Target, a VbhA domain-containing antitoxin protein from Pseudomonadota (possibly a single domain of it): MVRSKFDAALEKRDAVKNAEADGLVADSMDVRKALMERVHAGEITLSQAQDELKRIKRNAKKNGLVTRHQAFSRG

Starting design, a 77-residue minibinder: SKSDAEKAEILRQIILDEIKSDPVFKDKDISVDVTLDNGNLSVTITIKGGDEKKLKKMLQIIKDPIEDAVKKFKKAQ

Computed backbone of the complex, before any changes:
Amino acid sequence: MVRSKFDAALEKRDAVKNAEADGLVADSMDVRKALMERVHAGEITLSQAQDELKRIKRNAKKNGLVTRHQAFSRG
Amino acid sequence: SKSDAEKAEILRQIILDEIKSDPVFKDKDISVDVTLDNGNLSVTITIKGGDEKKLKKMLQIIKDPIEDAVKKFKKAQ
């Protein structure tokens, strides 16, 4: 089966979602949604959520993880 | 093979589903418009409703995953 560049990009997105489900991604969509829900609830500010997200990304490698950007840009 | 219109619709649905997968946005009036013409990909996200400013701020938490996806699909053109 011939695979277009568009189909390859769709497959990459699915692979990143699988990596998130396997717990390999530090700043996964689940982590981001949890931060977003805390902002919505008034528990933290948007700036605090963004700072926490930056911290999570900075610490990814030493925690044995990758960032979502790194996972998506490879391949 | 997929036409530009078919690709645009697939992308529109992917982006909208990602945004609406969270309860914060699930019941909000959010639209995604995707155009793809000769390799020119454009994505617009529109939020309607009373708390549009707050919702746009909250979208910033998931903005870079959406932008990464858009960039990947632009390169695939």
């Amino acid at each position: 089966m011939v695979r277009s560049k568009f189909d390859a990009a769709l497959e990459k997105r699915d692979a990143v979602k699988n990596a998130e489900a396997d717990g390999l991604v530090a700043d996964s969509m689940d982590v981001r949604k949890a931060l977003m829900e805390r902002v919505h609830a008034g528990e933290i500010t948007l700036s605090q959520a963004q700072d926490e997200l930056k911290r999570i990304k900075r610490n990814a490698k030493k925690n044995g993880l990758v960032t979502r950007h790194q996972a998506f840009s490879r391949g | 093979s997929k036409s530009d219109a078919e690709k645009a619709e697939i992308l529109r649905q992917i982006i909208l589903d990602e945004i609406k997968s969270d309860p914060v946005f699930k019941d909000k009036d959010i639209s995604v418009d995707v155009t793809l013409d000769n390799g020119n990909l454009s994505v617009t996200i529109t939020i309607k409703g009373g708390d549009e400013k707050k919702l746009k701020k909250m979208l910033q938490i998931i903005k870079d995953p959406i932008e990464d996806a858009v960039k990947k699909f632009k390169k695939a053109q």

The site is mostly helical. At one end, target residues F6, A9, L10 and R13 lie near F72; the middle holds M29, R32, K33 and M36; and H40 and L46 mark the other end. The binder covers this surface with two helices and adjoining loops. All structures and binding effects here are model predictions, and experiments might show something different. Each mutant is made from the working design, the best so far, and compared with it.

The first mutant combines L11R in helix 1 with Q60S in helix 2. Binder L11 rests against target F6, and Q60 hydrogen-bonds to target Q50. Predicted affinity decreases sharply, and the model finds no reliable binding arrangement. Placing a charge beside an aromatic ring or shortening the hydrogen-bonding side chain could each be responsible.

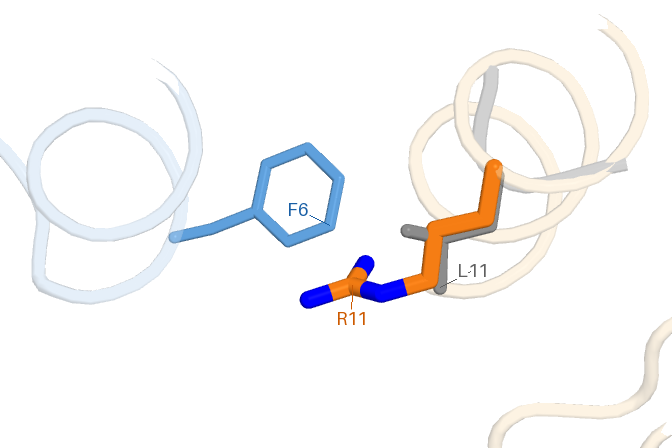
L11R overlaid on the earlier pose near target F6, with the old side chain gray, the new one orange and the target blue. Throughout, dashed lines are the polar contacts of just the one model drawn; the text follows the consensus of the predictions, so the two can differ.

F73M and A76D both alter helix 2, where F73 contacts target F6, A9 and L10, and A76 touches target K5. This mutant scores far below the working design. It cannot be placed on the target with confidence, so contacts cannot tell us which mutation is at fault.

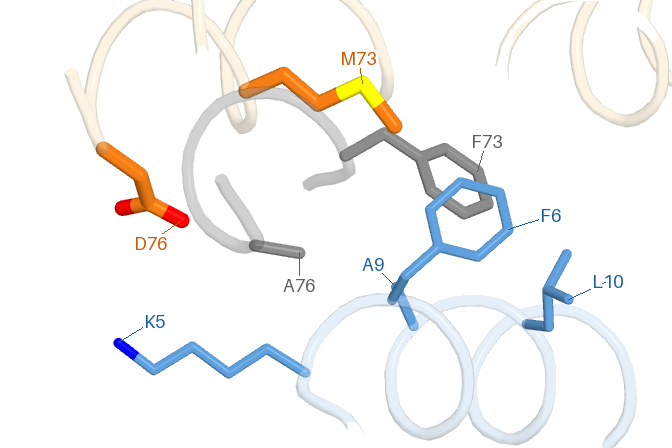
F73M and A76D overlaid on the earlier pose, with target K5, F6, A9 and L10.

P65K replaces a helix 2 proline nestled among target M29, R32 and R68. By the model, the mutant is much less likely to bind. No dependable pose emerges; a long, positive side chain plausibly fits poorly between two arginines.

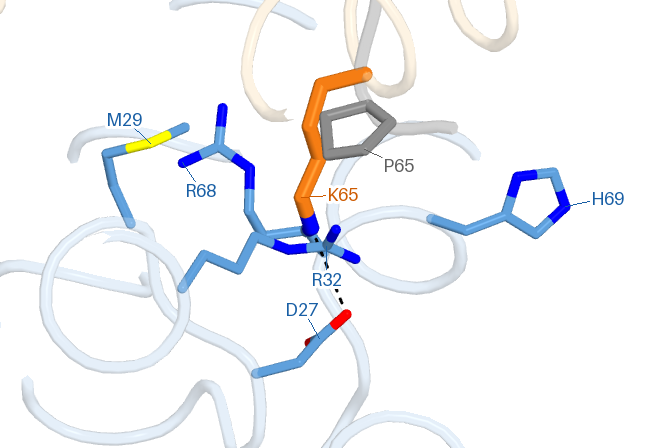
P65K with target D27, M29, R32, R68 and H69.

P65D puts a negative charge at the same position, while M58L changes a helix 2 residue lying against target M36 and H40. Predicted affinity falls steeply, again without a trustworthy pose. The site may value proline's compact shape over complementary charge, though M58L could also contribute.

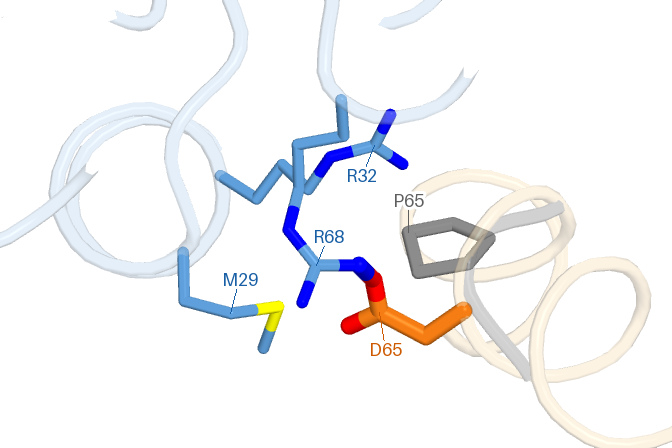
P65D among target M29, R32 and R68.

F73V, on its own, removes the ring that meets target F6, A9 and L10. Predicted affinity increases, and this mutant becomes the working design. The valine makes no lasting contact, but the binder shifts: its K7 and E18 form salt bridges to target D7 and K33, and its D22 hydrogen-bonds to target H40, while its K2 lets go of target F6 and D7. The smaller side chain may allow better seating overall.

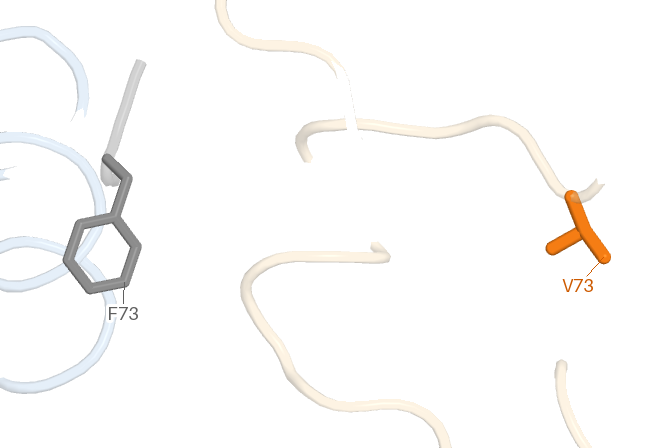
F73V, with the old binder overlaid on the new pose.

L11R is now tried alone, at a leucine that only grazes target F6 and L10. The mutant is expected to be a much weaker binder, and its placement is uncertain. L11R is therefore harmful even without Q60S, perhaps because arginine is too long and polar for this hydrophobic patch.

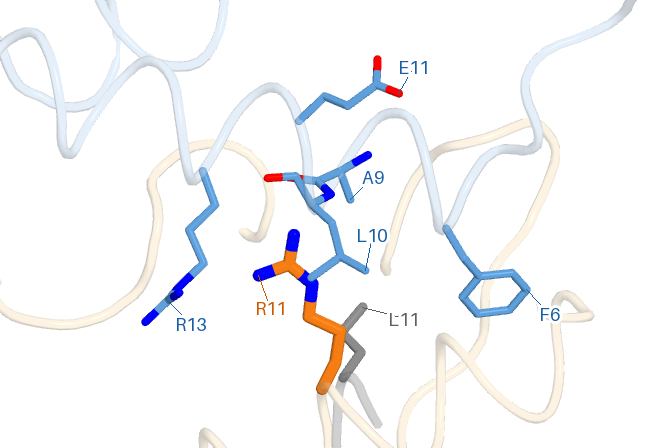
L11R overlaid on the earlier pose, near target F6, L10 and R13.

D22A removes the aspartate, in the loop after helix 1, that hydrogen-bonds to target H40. Predicted affinity is essentially unchanged, so the working design keeps D22. The alanine touches target M36 in a shifted pose, suggesting that the hydrogen bond is dispensable or offset by other contacts.

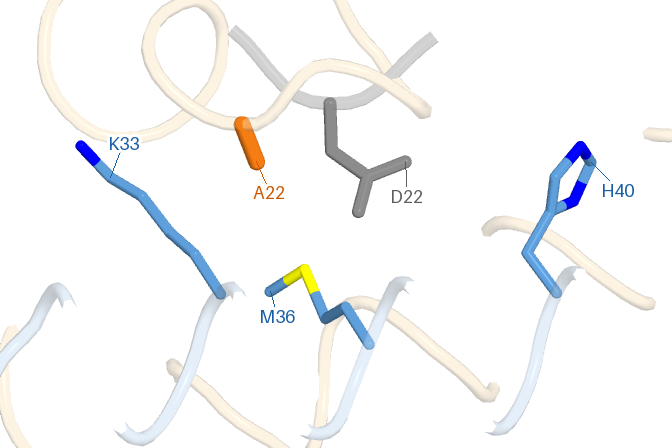
D22A with target K33, M36 and H40.

D22F replaces that same partner of target H40, together with K75E at a helix 2 position lacking persistent target contact. The mutant scores above the working design, and both mutations are carried forward. F22 lies against target M29, R32, K33 and M36, while E75 stays clear of the interface. The pose shifts too, restoring binder K2's contacts at the expense of the newer salt bridges. The ring probably suits the methionines and the hydrocarbon stems of the basic residues, but this pair does not isolate its effect.

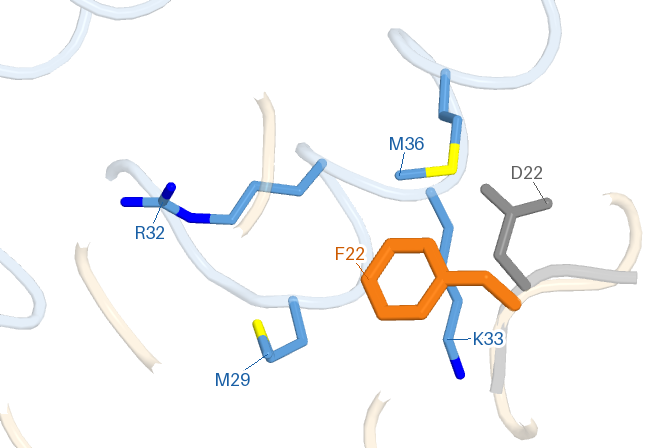
D22F with target M29, R32, K33 and M36, the old binder overlaid on the new pose.

I14S changes a helix 1 residue resting on target R13, and F22L replaces the ring spanning target M29, R32, K33 and M36. There is a large decrease in predicted affinity. The binder moves and S14 hydrogen-bonds to target R13, but L22 reaches only K33 and M36. Lost nonpolar packing at either position may outweigh the new polar contacts.

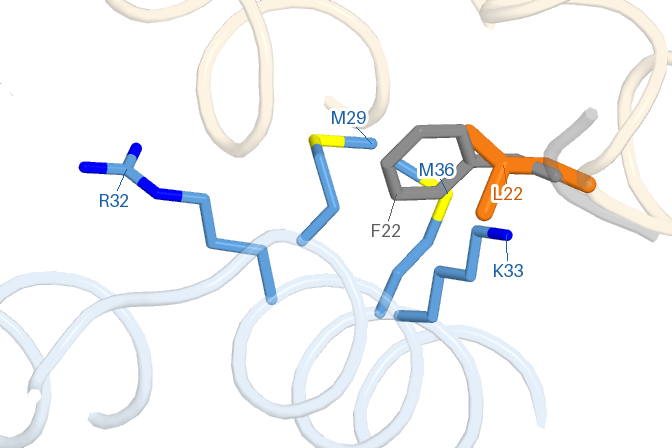
F22L beside target M29, R32, K33 and M36.

F22H changes only the ring on that central patch. The model rates this mutant less likely to bind. Histidine keeps target K33 and M36 but loses M29 and R32, which suggests that phenylalanine's larger, nonpolar face matters in its own right.

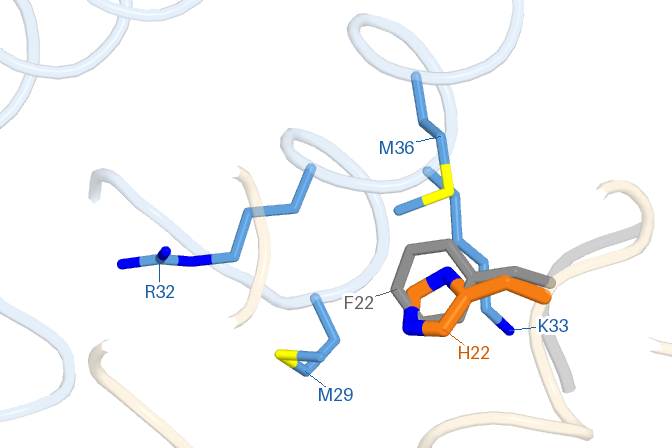
F22H beside target M29, R32, K33 and M36.

A69L enlarges a helix 2 alanine that just brushes target F72. The result is expected to be a stronger binder and becomes the working design. Leucine contacts both F72 and R13 of the target, probably filling space that alanine leaves empty. Nearby, binder I14 takes over from I10 against target L10.

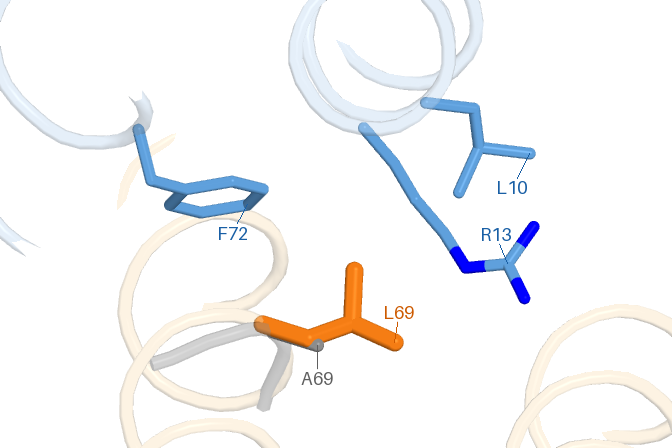
A69L with target L10, R13 and F72.

I14A trims the isoleucine now touching target L10 and R13. The mutant scores about level with the working design and is not kept. Alanine scarcely reaches R13, but binder I10 returns to target L10, which may compensate.

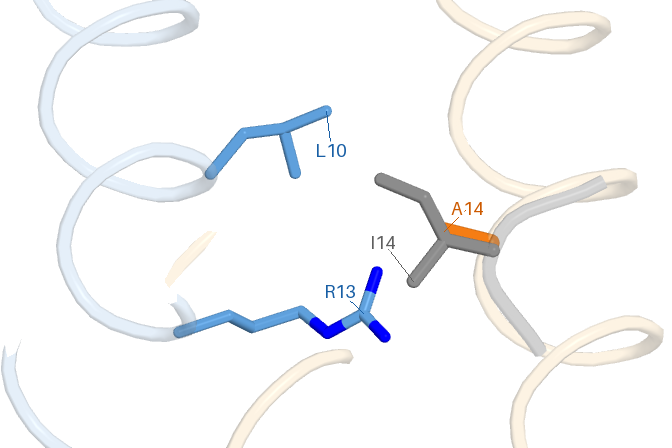
I14A with target L10 and R13.

K2R and F22W come next. Binder K2, in the N-terminal loop, touches target F6 and forms a salt bridge with D7, while F22 covers the central patch. Predicted affinity drops markedly. Both new residues keep their predecessors' partners, although binder P23 loses target E37 and binder I62 loses target R32. Tryptophan's bulk might disturb its neighbours, but the contacts do not explain so large an effect.

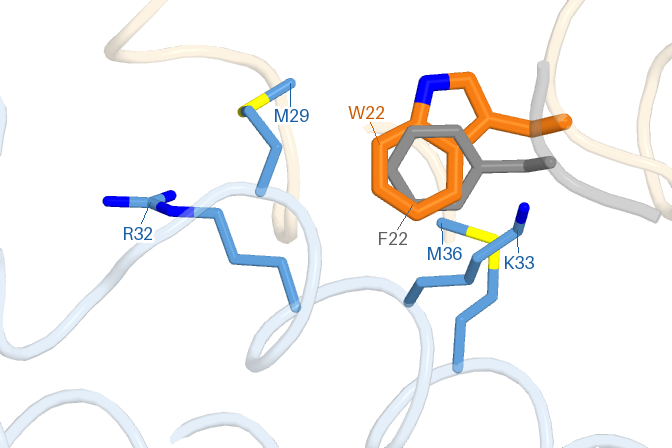
F22W against target M29, R32, K33 and M36.

F25Y adds a hydroxyl to a loop residue lying on target M36, and L69A shortens the side chain meeting target R13 and F72. This pair scores well below the working design. Y25 still touches M36, whereas A69 hardly reaches F72. Undoing the leucine's packing probably accounts for some of the loss, and the hydroxyl may add to it.

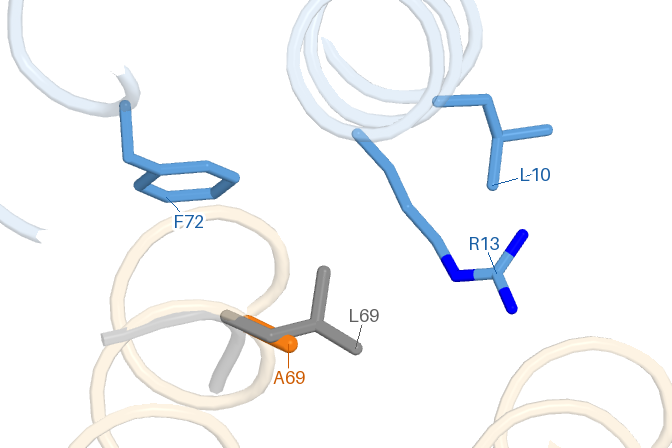
L69A with target L10, R13 and F72.

K7L, at a helix 1 contact with target F6, is paired with P65K, at the proline among target M29, R32 and R68. Binding becomes far less likely, by the model. L7 retains F6, but K65 loses R32, as does binder I62. A new salt bridge from binder D68 to target R68 appears not to make up the difference. The earlier result for P65K alone makes it the likelier cause.

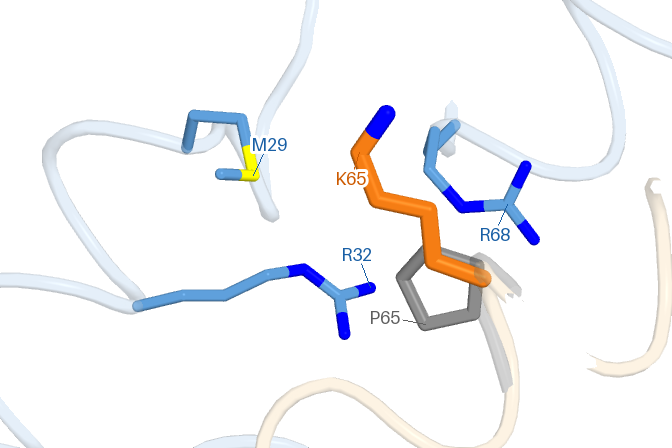
P65K among target M29, R32 and R68.

F22V shrinks the residue on the central patch, and K57F replaces a helix 2 lysine lying against target L46. The mutant is expected to be a weaker binder. F57 keeps L46, while V22 holds target K33 and M36 but misses M29 and R32. Reduced coverage is a plausible reason, as with histidine, though K57F is never tested separately.

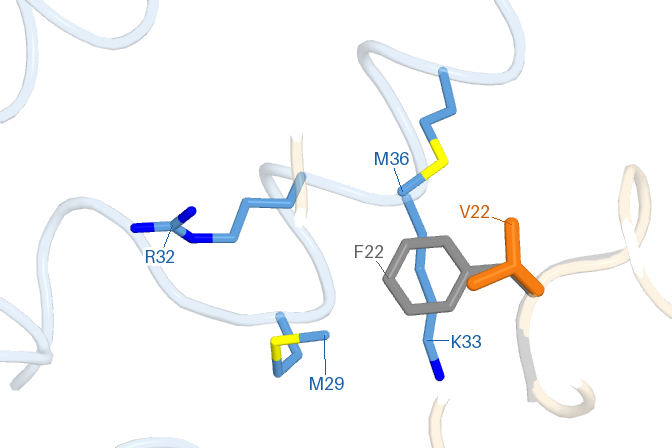
F22V beside target M29, R32, K33 and M36.

The best design overall carries D22F, A69L, F73V and K75E, and its predicted affinity is far above that of the start: SKSDAEKAEILRQIILDEIKSFPVFKDKDISVDVTLDNGNLSVTITIKGGDEKKLKKMLQIIKDPIEDLVKKVKEAQ

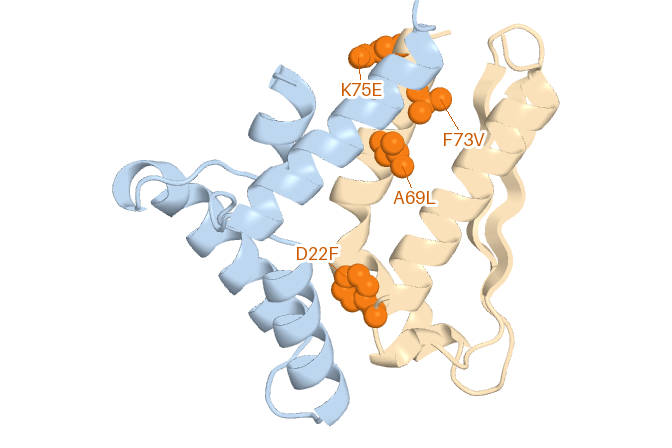
The final complex, with the target pale blue, the binder pale orange and side chains that differ from the start as orange spheres.

Against this target, the predictions favor nonpolar side chains of well-matched size. They prefer phenylalanine at binder position 22, across target M29, R32, K33 and M36; leucine at 69, against target R13 and F72; and proline at 65, beside target R32 and R68. At 73 they prefer valine, which touches target F6 in the final complex, to the larger phenylalanine. Binder F25, M58 and I61 add packing around target M36, and salt bridges join binder E18 to target R13 and binder D64 to target R32 and K57, though none of these is tested individually. Position 14 tolerates alanine, and the value of E75 is unresolved.

The predictions argue against positive charge at binder positions 11 and 65 and against histidine at 22. Mutants with aspartate at 65, or leucine, valine or tryptophan at 22, also score lower, but each carries a second mutation that may share the blame.